The nanobody covers a patch made mostly of loops on SorB, the cytochrome subunit of sulfite dehydrogenase from Pseudomonadota. One loop presents methionine, glycine, alanine and proline, and nearby lies a short helical stretch bearing a glutamate and a leucine.

Target sequence: MKKYLVAAVSVFVFSTQAYAQEQGRELFLTGAKPIACAVCHTLADAGSAGAIGPDLDELKPGKEQILKVMKEGMGAMPSFAQTMSDEERDAVATYVSSVAGQ

Starting nanobody: QVQLVESGGGLVQAGGSLRLSCAASGFTGRVIDMAWYRQAPGKEREWVAAIIVRTGETRYADSVKGRFTISRDNAKNTVYLQMNSLKPEDTAVYYCNVVERPSPPKIYEYWGQGTQVTVSA

Folding the sequences together gives this model.
Amino acid sequence: MKKYLVAAVSVFVFSTQAYAQEQGRELFLTGAKPIACAVCHTLADAGSAGAIGPDLDELKPGKEQILKVMKEGMGAMPSFAQTMSDEERDAVATYVSSVAGQ
Amino acid sequence: QVQLVESGGGLVQAGGSLRLSCAASGFTGRVIDMAWYRQAPGKEREWVAAIIVRTGETRYADSVKGRFTISRDNAKNTVYLQMNSLKPEDTAVYYCNVVERPSPPKIYEYWGQGTQVTVSA
């Protein structure tokens, strides 16, 4: 009983993190609109090698920084505020901030 | 010190054209992107167009695609926005935006003061 309770909590934590990471990764690679992040950015975990924008493994942006830039845009990076939901932007920002520079 | 100076705004009739300029100076690193934004009264600032310095690739908001053209003069470090077929809804203050990478991992963003564009019906 006690070992199953601990195991259940651990499985839930890992499962929710795995789903969030996979949603963020899929959005990064192909799903983000108007343009997928991988087109412009290098991020080794995703296998992307886009050189138009900053190399994210070099930049190592924090989650709040990624969210701000996705919402507002920066230079050639468009705003995603009207083309992706808050949840979708959060999933991308969580993924990128957790894997960049690993 | 980085300076961005926009010019070319003014009053124009619908269907007319304007050309905005942004003279950028004072960078110590590589300019990587140049862009135009606009802000109409009572609205949030809107991304309009950008040019990627390394590749020359341009990008546009859907609301201006086919009517506006962004271009750059590398020799003068100046970016332009050619605005054709202007509509009253294009009325806004237009801001120049420049992204600089002085040294990795640093990225800096700069804004101009803005230039007013008014399109009368």

Every structure and binding outcome here is computed, and none comes from measurement. Residues are numbered sequentially along each chain, without an antibody numbering scheme. Changes are always in the nanobody, and each design is compared with the current lead, initially the starting sequence.

What does Ile107Leu do in CDR3, where isoleucine rests against the target's Pro54 and Leu59? The swap is predicted to be harmless but no help, and is not kept. Leucine meets the same two residues, so this nonpolar spot seems to accept either shape.

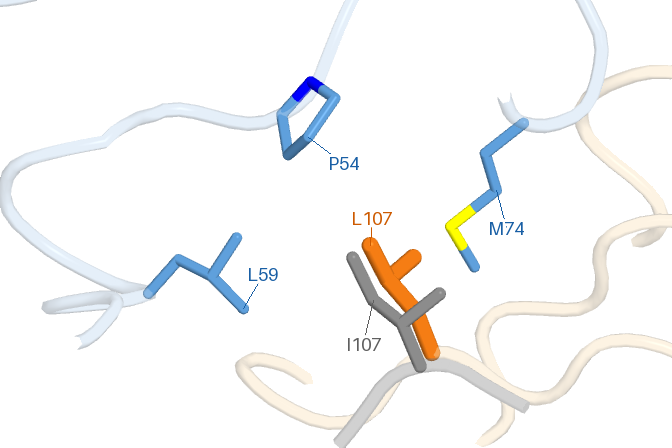
Ile107Leu is shown with the old side chain in gray, the new one in orange, and the target's Pro54, Leu59 and Met74 in blue. These views use one predicted model apiece and draw its polar contacts as dashes; some don't hold up in repeat predictions, and the text doesn't count them.

What about Pro105Arg, at a CDR3 proline that only grazes the target's Glu58 and Leu59? This design is predicted to bind more tightly and becomes the current lead. Arginine lies against the target's Lys60, despite their shared positive charge, and the nanobody's Arg101 gains contact with the target's Pro54. The benefit may come from added packing or from freeing the backbone of proline's rigid ring.

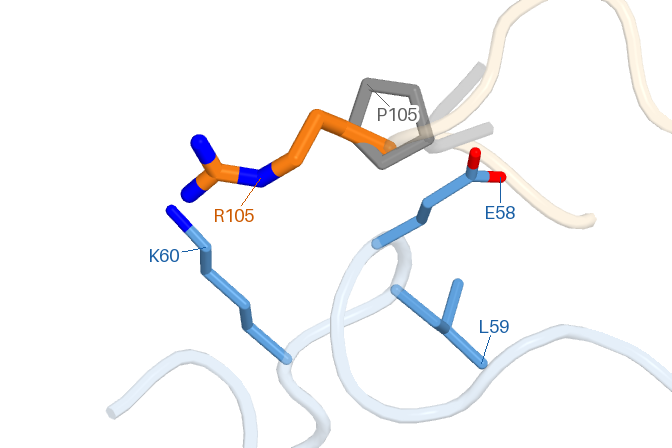
Pro105Arg is shown with the target's Glu58, Leu59 and Lys60.

How do Ala35Ser, Tyr108Arg and Glu109Trp fare together? Ala35 in CDR1 sits against the target's Gly75. In CDR3, Tyr108 brushes the target's Met74, and Glu109 leans on it near the like-charged Glu72. The modelled interface deteriorates sharply, and all three are dropped.

Ser35 hydrogen-bonds to the Gly75 backbone, Trp109 touches the target's Val69 and Met74, and Arg108 finds no steady partner. The nanobody's Tyr37 gains packing on Gly75, but its Arg101 and Pro104 lose packing on Pro54 and Glu58, respectively. Bulky tryptophan may displace CDR3, though no single change can be blamed.

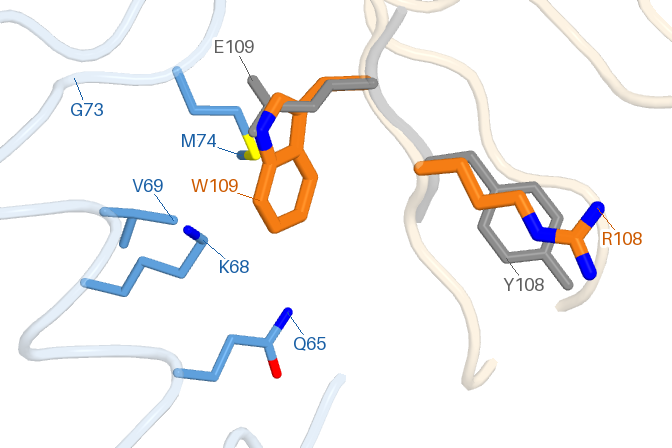
Glu109Trp and Tyr108Arg are shown with the target's Gln65, Lys68, Val69, Gly73 and Met74.

Does Pro104Thr matter, given that this CDR3 proline lies against the target's Glu58? Predicted binding is about the same, so proline stays. Threonine keeps the contact, while the nanobody's Tyr37 trades a hydrogen bond to the target's Gly75 backbone for one to Gly73. The ring appears dispensable here.

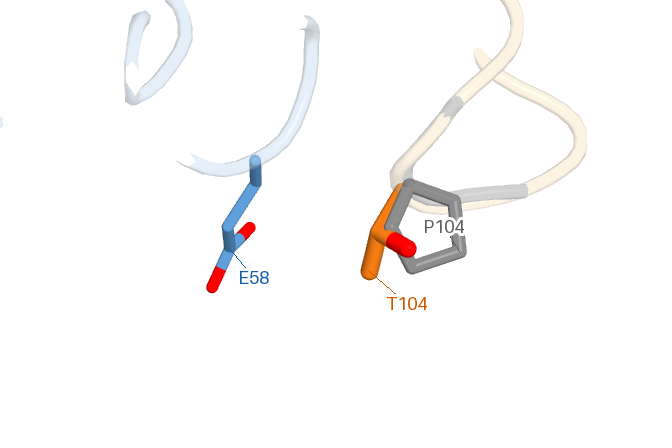
Pro104Thr is shown beside the target's Glu58.

What comes of pairing Arg105Ser with Glu109Asp? Arg105 touches the target's Lys60 and Glu109 its Met74, each with a like charge close by. The design is expected to be a stronger binder and takes over as the current lead. Ser105 only skims the target's Glu58 and Leu59, while the shorter Asp109 still meets Met74 and is no longer close to Glu72. Relief of repulsion is plausible at either position, and the credit cannot be divided.

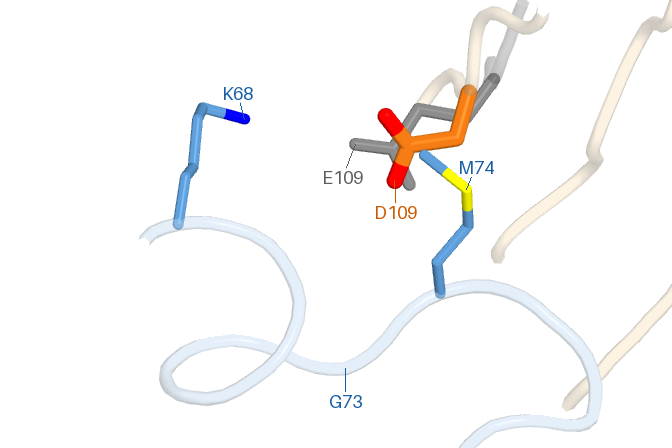
Glu109Asp is shown with the target's Lys68, Gly73 and Met74.

What follows from Asp33Met and Ala35Thr in CDR1? Both original residues press on the target's Gly75, and Asp33 also hydrogen-bonds to the backbone of its Ala76. The pair is predicted to be very harmful and is discarded. The variant cannot be placed on the target with confidence, so its contacts are unknown. Methionine cannot replace aspartate's hydrogen bond, and branched threonine may crowd a spot that fits alanine.

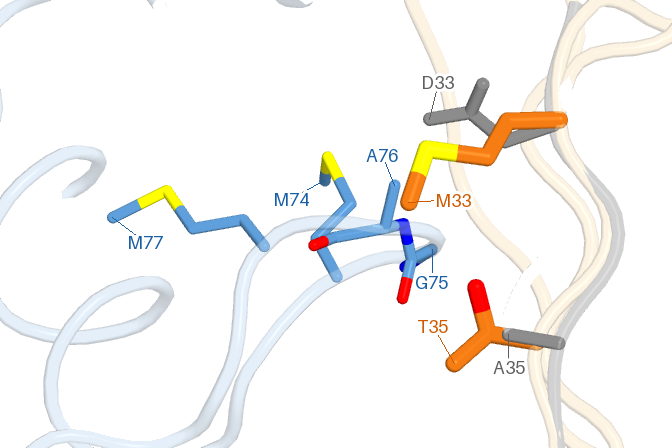
Asp33Met and Ala35Thr are shown with the variant laid onto the earlier design's pose, beside the target's Met74, Gly75, Ala76 and Met77.

How does the nanobody respond to Arg54Lys, Arg59Leu and Ser105Arg? In CDR2, Arg54 has no steady partner and Arg59 only brushes the target's Ile35 and Ile52, while Ser105 in CDR3 skims the target's Glu58 and Leu59. The modelled interface improves, and all three changes are carried forward in the current lead.

Lys54 also lacks a steady partner, and the nanobody's new Leu59 lightly touches the target's Ile52 and Ala76. Arg105 returns to the target's Lys60 and now hydrogen-bonds to the backbone of the target's Leu59. That bond may help, as may leucine in place of a charge beside nonpolar residues, but neither is tested alone in this design.

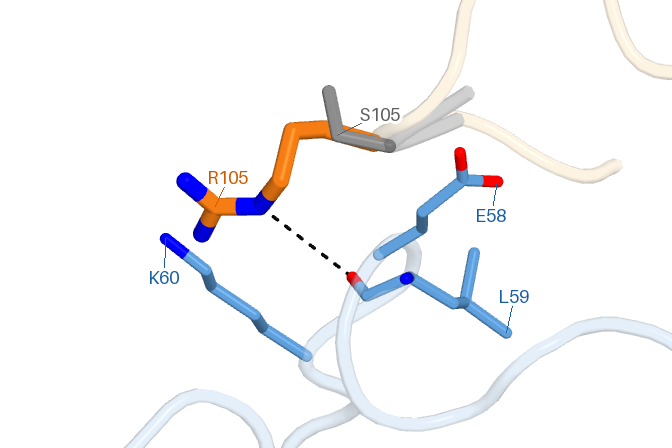
Ser105Arg is shown with the target's Glu58, Leu59 and Lys60.

What does Ile107Leu do in this setting, with isoleucine now lying on the target's Leu59 and Met74? Predicted binding again holds level, and isoleucine stays. Leucine keeps both partners and also reaches the target's Pro54, an extra contact that seems to add little.

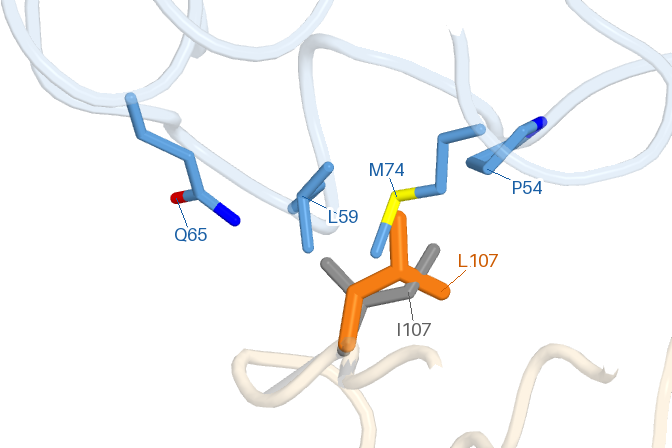
Ile107Leu is shown with the target's Pro54, Leu59, Gln65 and Met74.

And if Ile107Leu comes with Glu57Gln and Tyr108Trp? Ile107 has those same partners, while Glu57 in CDR2 just reaches the target's Ile52 and Tyr108 grazes its Met74. The set is predicted to be harmless, without a gain, and is not adopted. Gln57 settles against Ile52, and Leu107 adds Pro54 and a backbone hydrogen bond to the target's Gln65. Trp108 still hardly meets Met74, suggesting that its larger ring goes mostly unused.

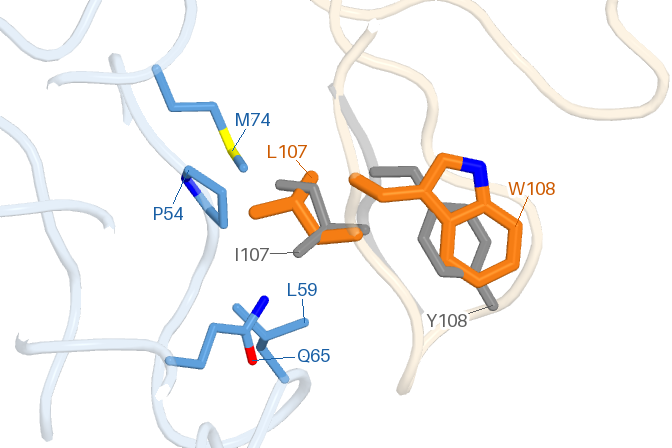
Ile107Leu and Tyr108Trp are shown with the target's Pro54, Leu59, Gln65 and Met74.

What happens with Arg101Asp and Arg105Ser in CDR3? Arg101 forms a salt bridge with the target's Glu58, and Arg105 engages the target's Lys60 and Leu59 backbone. This design is predicted to bind far more weakly and is set aside. Asp101 has no steady contact, and Ser105 only skims the surface. Since serine at 105 appears in an earlier lead, the likelier cause is replacing the salt bridge with a negative charge near an acidic patch.

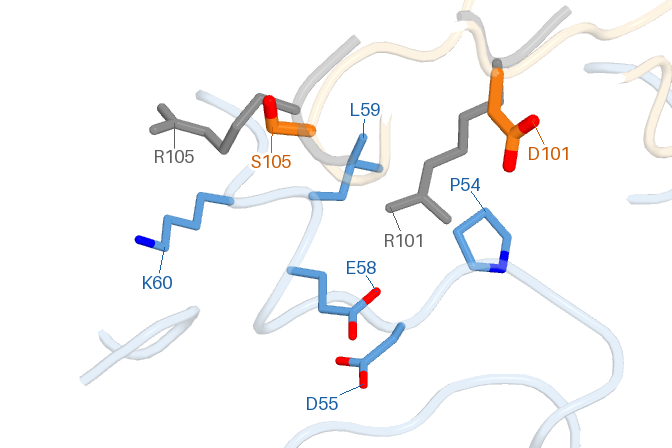
Arg105Ser and Arg101Asp are shown with the target's Pro54, Asp55, Glu58, Leu59 and Lys60.

What is the effect of Arg105Thr alone, at the residue that meets the target's Lys60 and Leu59 backbone? The design is expected to bind about as well, and arginine stays. Threonine makes only glancing contact with the target's Glu58 and Leu59. Arginine's packing and hydrogen bond thus look dispensable, perhaps because repulsion from Lys60 offsets them.

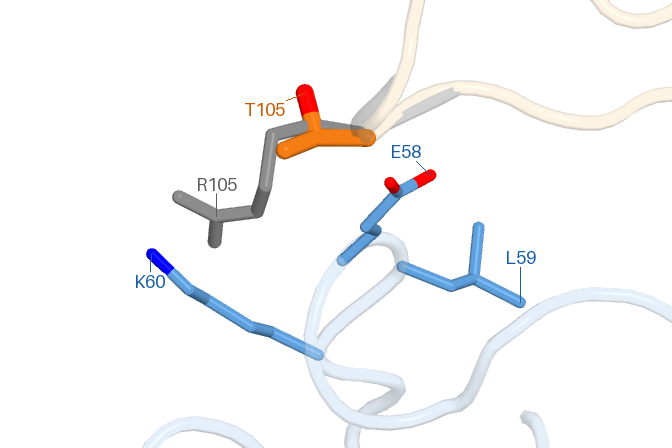
Arg105Thr is shown with the target's Glu58, Leu59 and Lys60.

Where do Asp33Ser and Leu59Val lead? Asp33 lies against the target's Gly75 and Ala76 and hydrogen-bonds to the Ala76 backbone, while the nanobody's Leu59 brushes the target's Ile52 and Ala76. The result is expected to be a much weaker binder, and neither change is kept. Ser33 loses the bond and scarcely reaches the loop, and Val59 grazes only Ala76. The lost bond is the likelier cause, though valine may contribute.

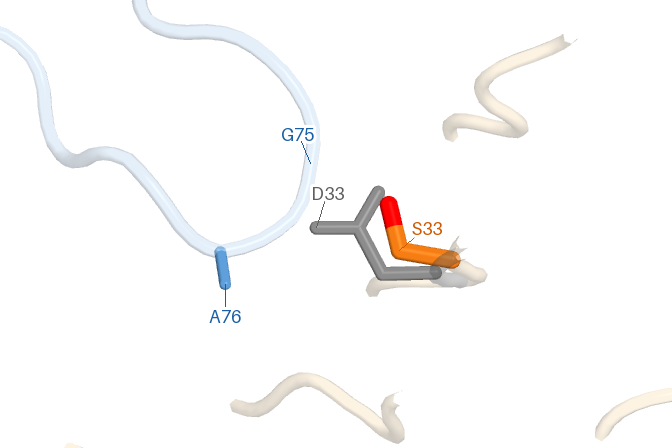
Asp33Ser is shown with the target's Gly75 and Ala76.

What does Arg105Pro do, putting the starting residue in place of the arginine that contacts the target's Leu59 and Lys60? The modelled interface deteriorates greatly, so arginine remains. Proline hardly touches the target's Leu59, and the nanobody's framework Glu44 loses contact with the target's Gln82. Threonine gives up arginine's contacts without a predicted cost, so proline's constraint on the loop is the more likely problem.

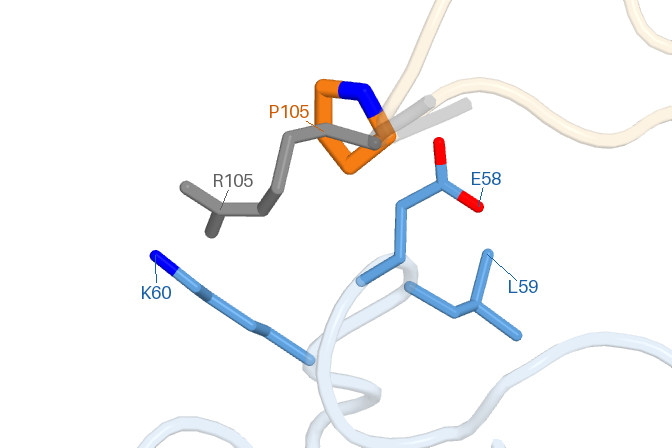
Arg105Pro is shown with the target's Glu58, Leu59 and Lys60.

How do Leu59Gln, Arg105Tyr and Ile107Val combine? The nanobody's Leu59 brushes the target's Ile52 and Ala76, Arg105 engages the target's Leu59 and Lys60, and Ile107 rests on the target's Leu59 and Met74. Together they are predicted to be very harmful and are dropped.

Gln59 and Val107 keep their predecessors' partners, Tyr105 only skims the target's Glu58 and Leu59, and the nanobody's Arg101 gains the target's Pro54. These contacts do not explain so large a decline. Polar glutamine, a bulky ring or smaller valine could each play a part.

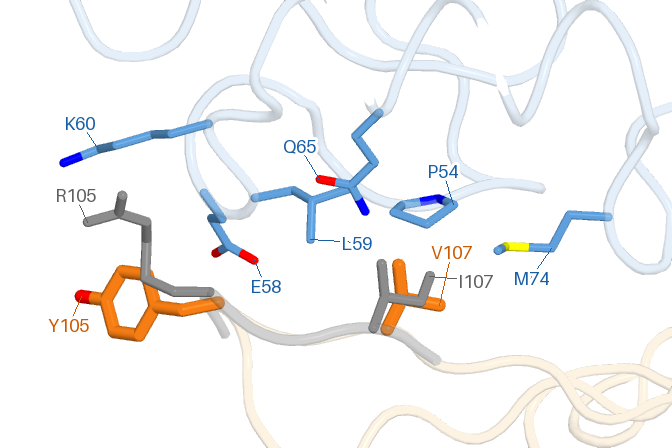
Ile107Val and Arg105Tyr are shown with the target's Pro54, Glu58, Leu59, Lys60, Gln65 and Met74.

What if Arg105Tyr is paired with Pro104Glu? Pro104 now lightly touches the target's Glu58 and Leu59, while Arg105 meets the target's Leu59 backbone and Lys60. The design is predicted to bind more weakly, and the current lead stands. Glu104 puts a negative charge beside Glu58, Tyr105 makes little contact, and the nanobody's Glu44 leaves the target's Gln82. Repulsion is a reasonable explanation, but tyrosine may share the blame.

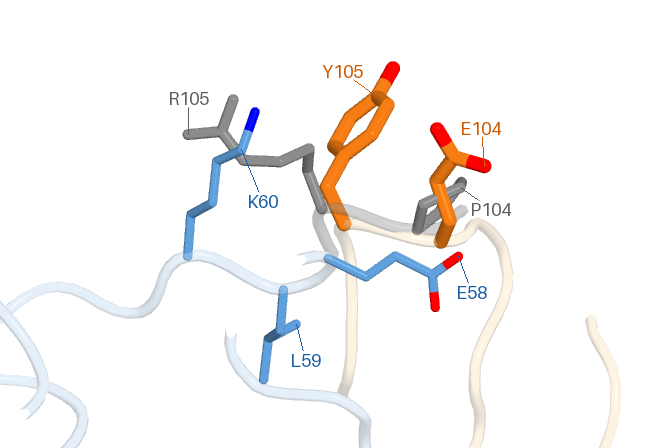
Arg105Tyr and Pro104Glu are shown with the target's Glu58, Leu59 and Lys60.

What does Val99Ile do in CDR3, where valine sits against the target's Met74? It is expected to give a weaker binder and is not kept. Isoleucine touches both Met74 and Gly75, but the nanobody's Asp33 loses its packing on Gly75. One extra carbon may be enough to crowd this part of the interface.

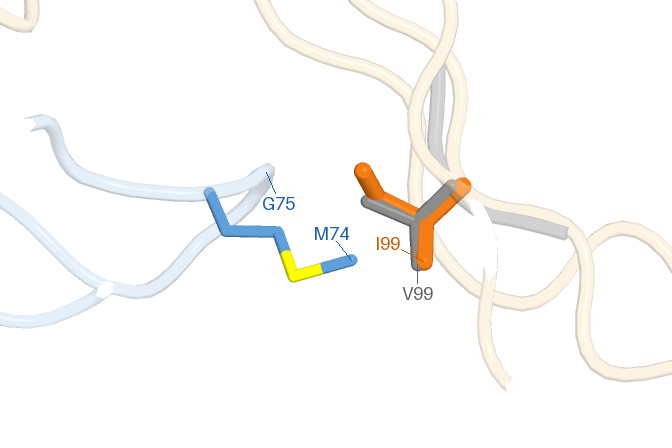
Val99Ile is shown with the target's Met74 and Gly75.

The best design overall carries Arg54Lys, Arg59Leu, Pro105Arg and Glu109Asp relative to the start. It is predicted to bind far more tightly than the starting nanobody, and its interface is modelled with confidence.

Its sequence: QVQLVESGGGLVQAGGSLRLSCAASGFTGRVIDMAWYRQAPGKEREWVAAIIVKTGETLYADSVKGRFTISRDNAKNTVYLQMNSLKPEDTAVYYCNVVERPSPRKIYDYWGQGTQVTVSA

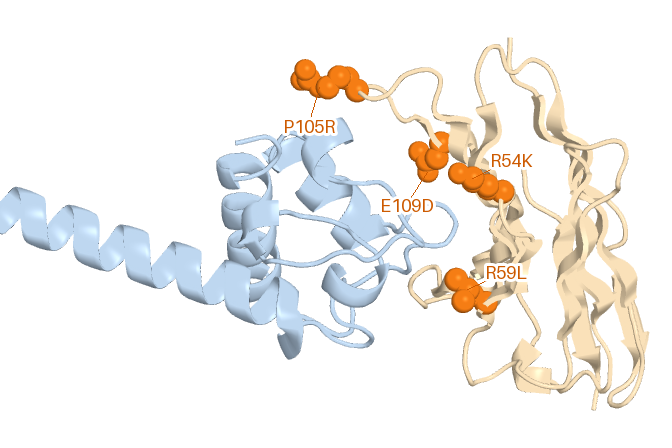
The whole final complex is shown with the target in pale blue, the nanobody in pale orange and the side chains that differ from the start as orange spheres.

The predictions favor a close fit around the target's loop from Gly73 to Pro78. The nanobody's Asp33, Tyr37, Trp47 and Asn97 hydrogen-bond to its backbone, while Ala35, Ala50 and Val99 supply compact nonpolar packing. Of these, only positions 33, 35 and 99 are varied, and every design altering them is predicted to be weaker, though only Val99Ile is tested alone.

Along the rest of CDR3, the predictions favor a positive Arg101 opposite the target's Glu58, isoleucine or leucine at 107 against the target's Leu59 and Met74, and a short aspartate at 109. Position 105 accepts arginine or threonine, and serine also appears in an improved design. Leucine may suit the nanobody's position 59, although that evidence comes only from combined changes.

The clearest things to avoid are proline at 105 and added bulk at 99. Combined changes also argue against acidic residues at 101 or 104, tyrosine at 105, tryptophan at 109 and giving up the Asp33 hydrogen bond. Extra contacts alone are no guarantee of tighter predicted binding.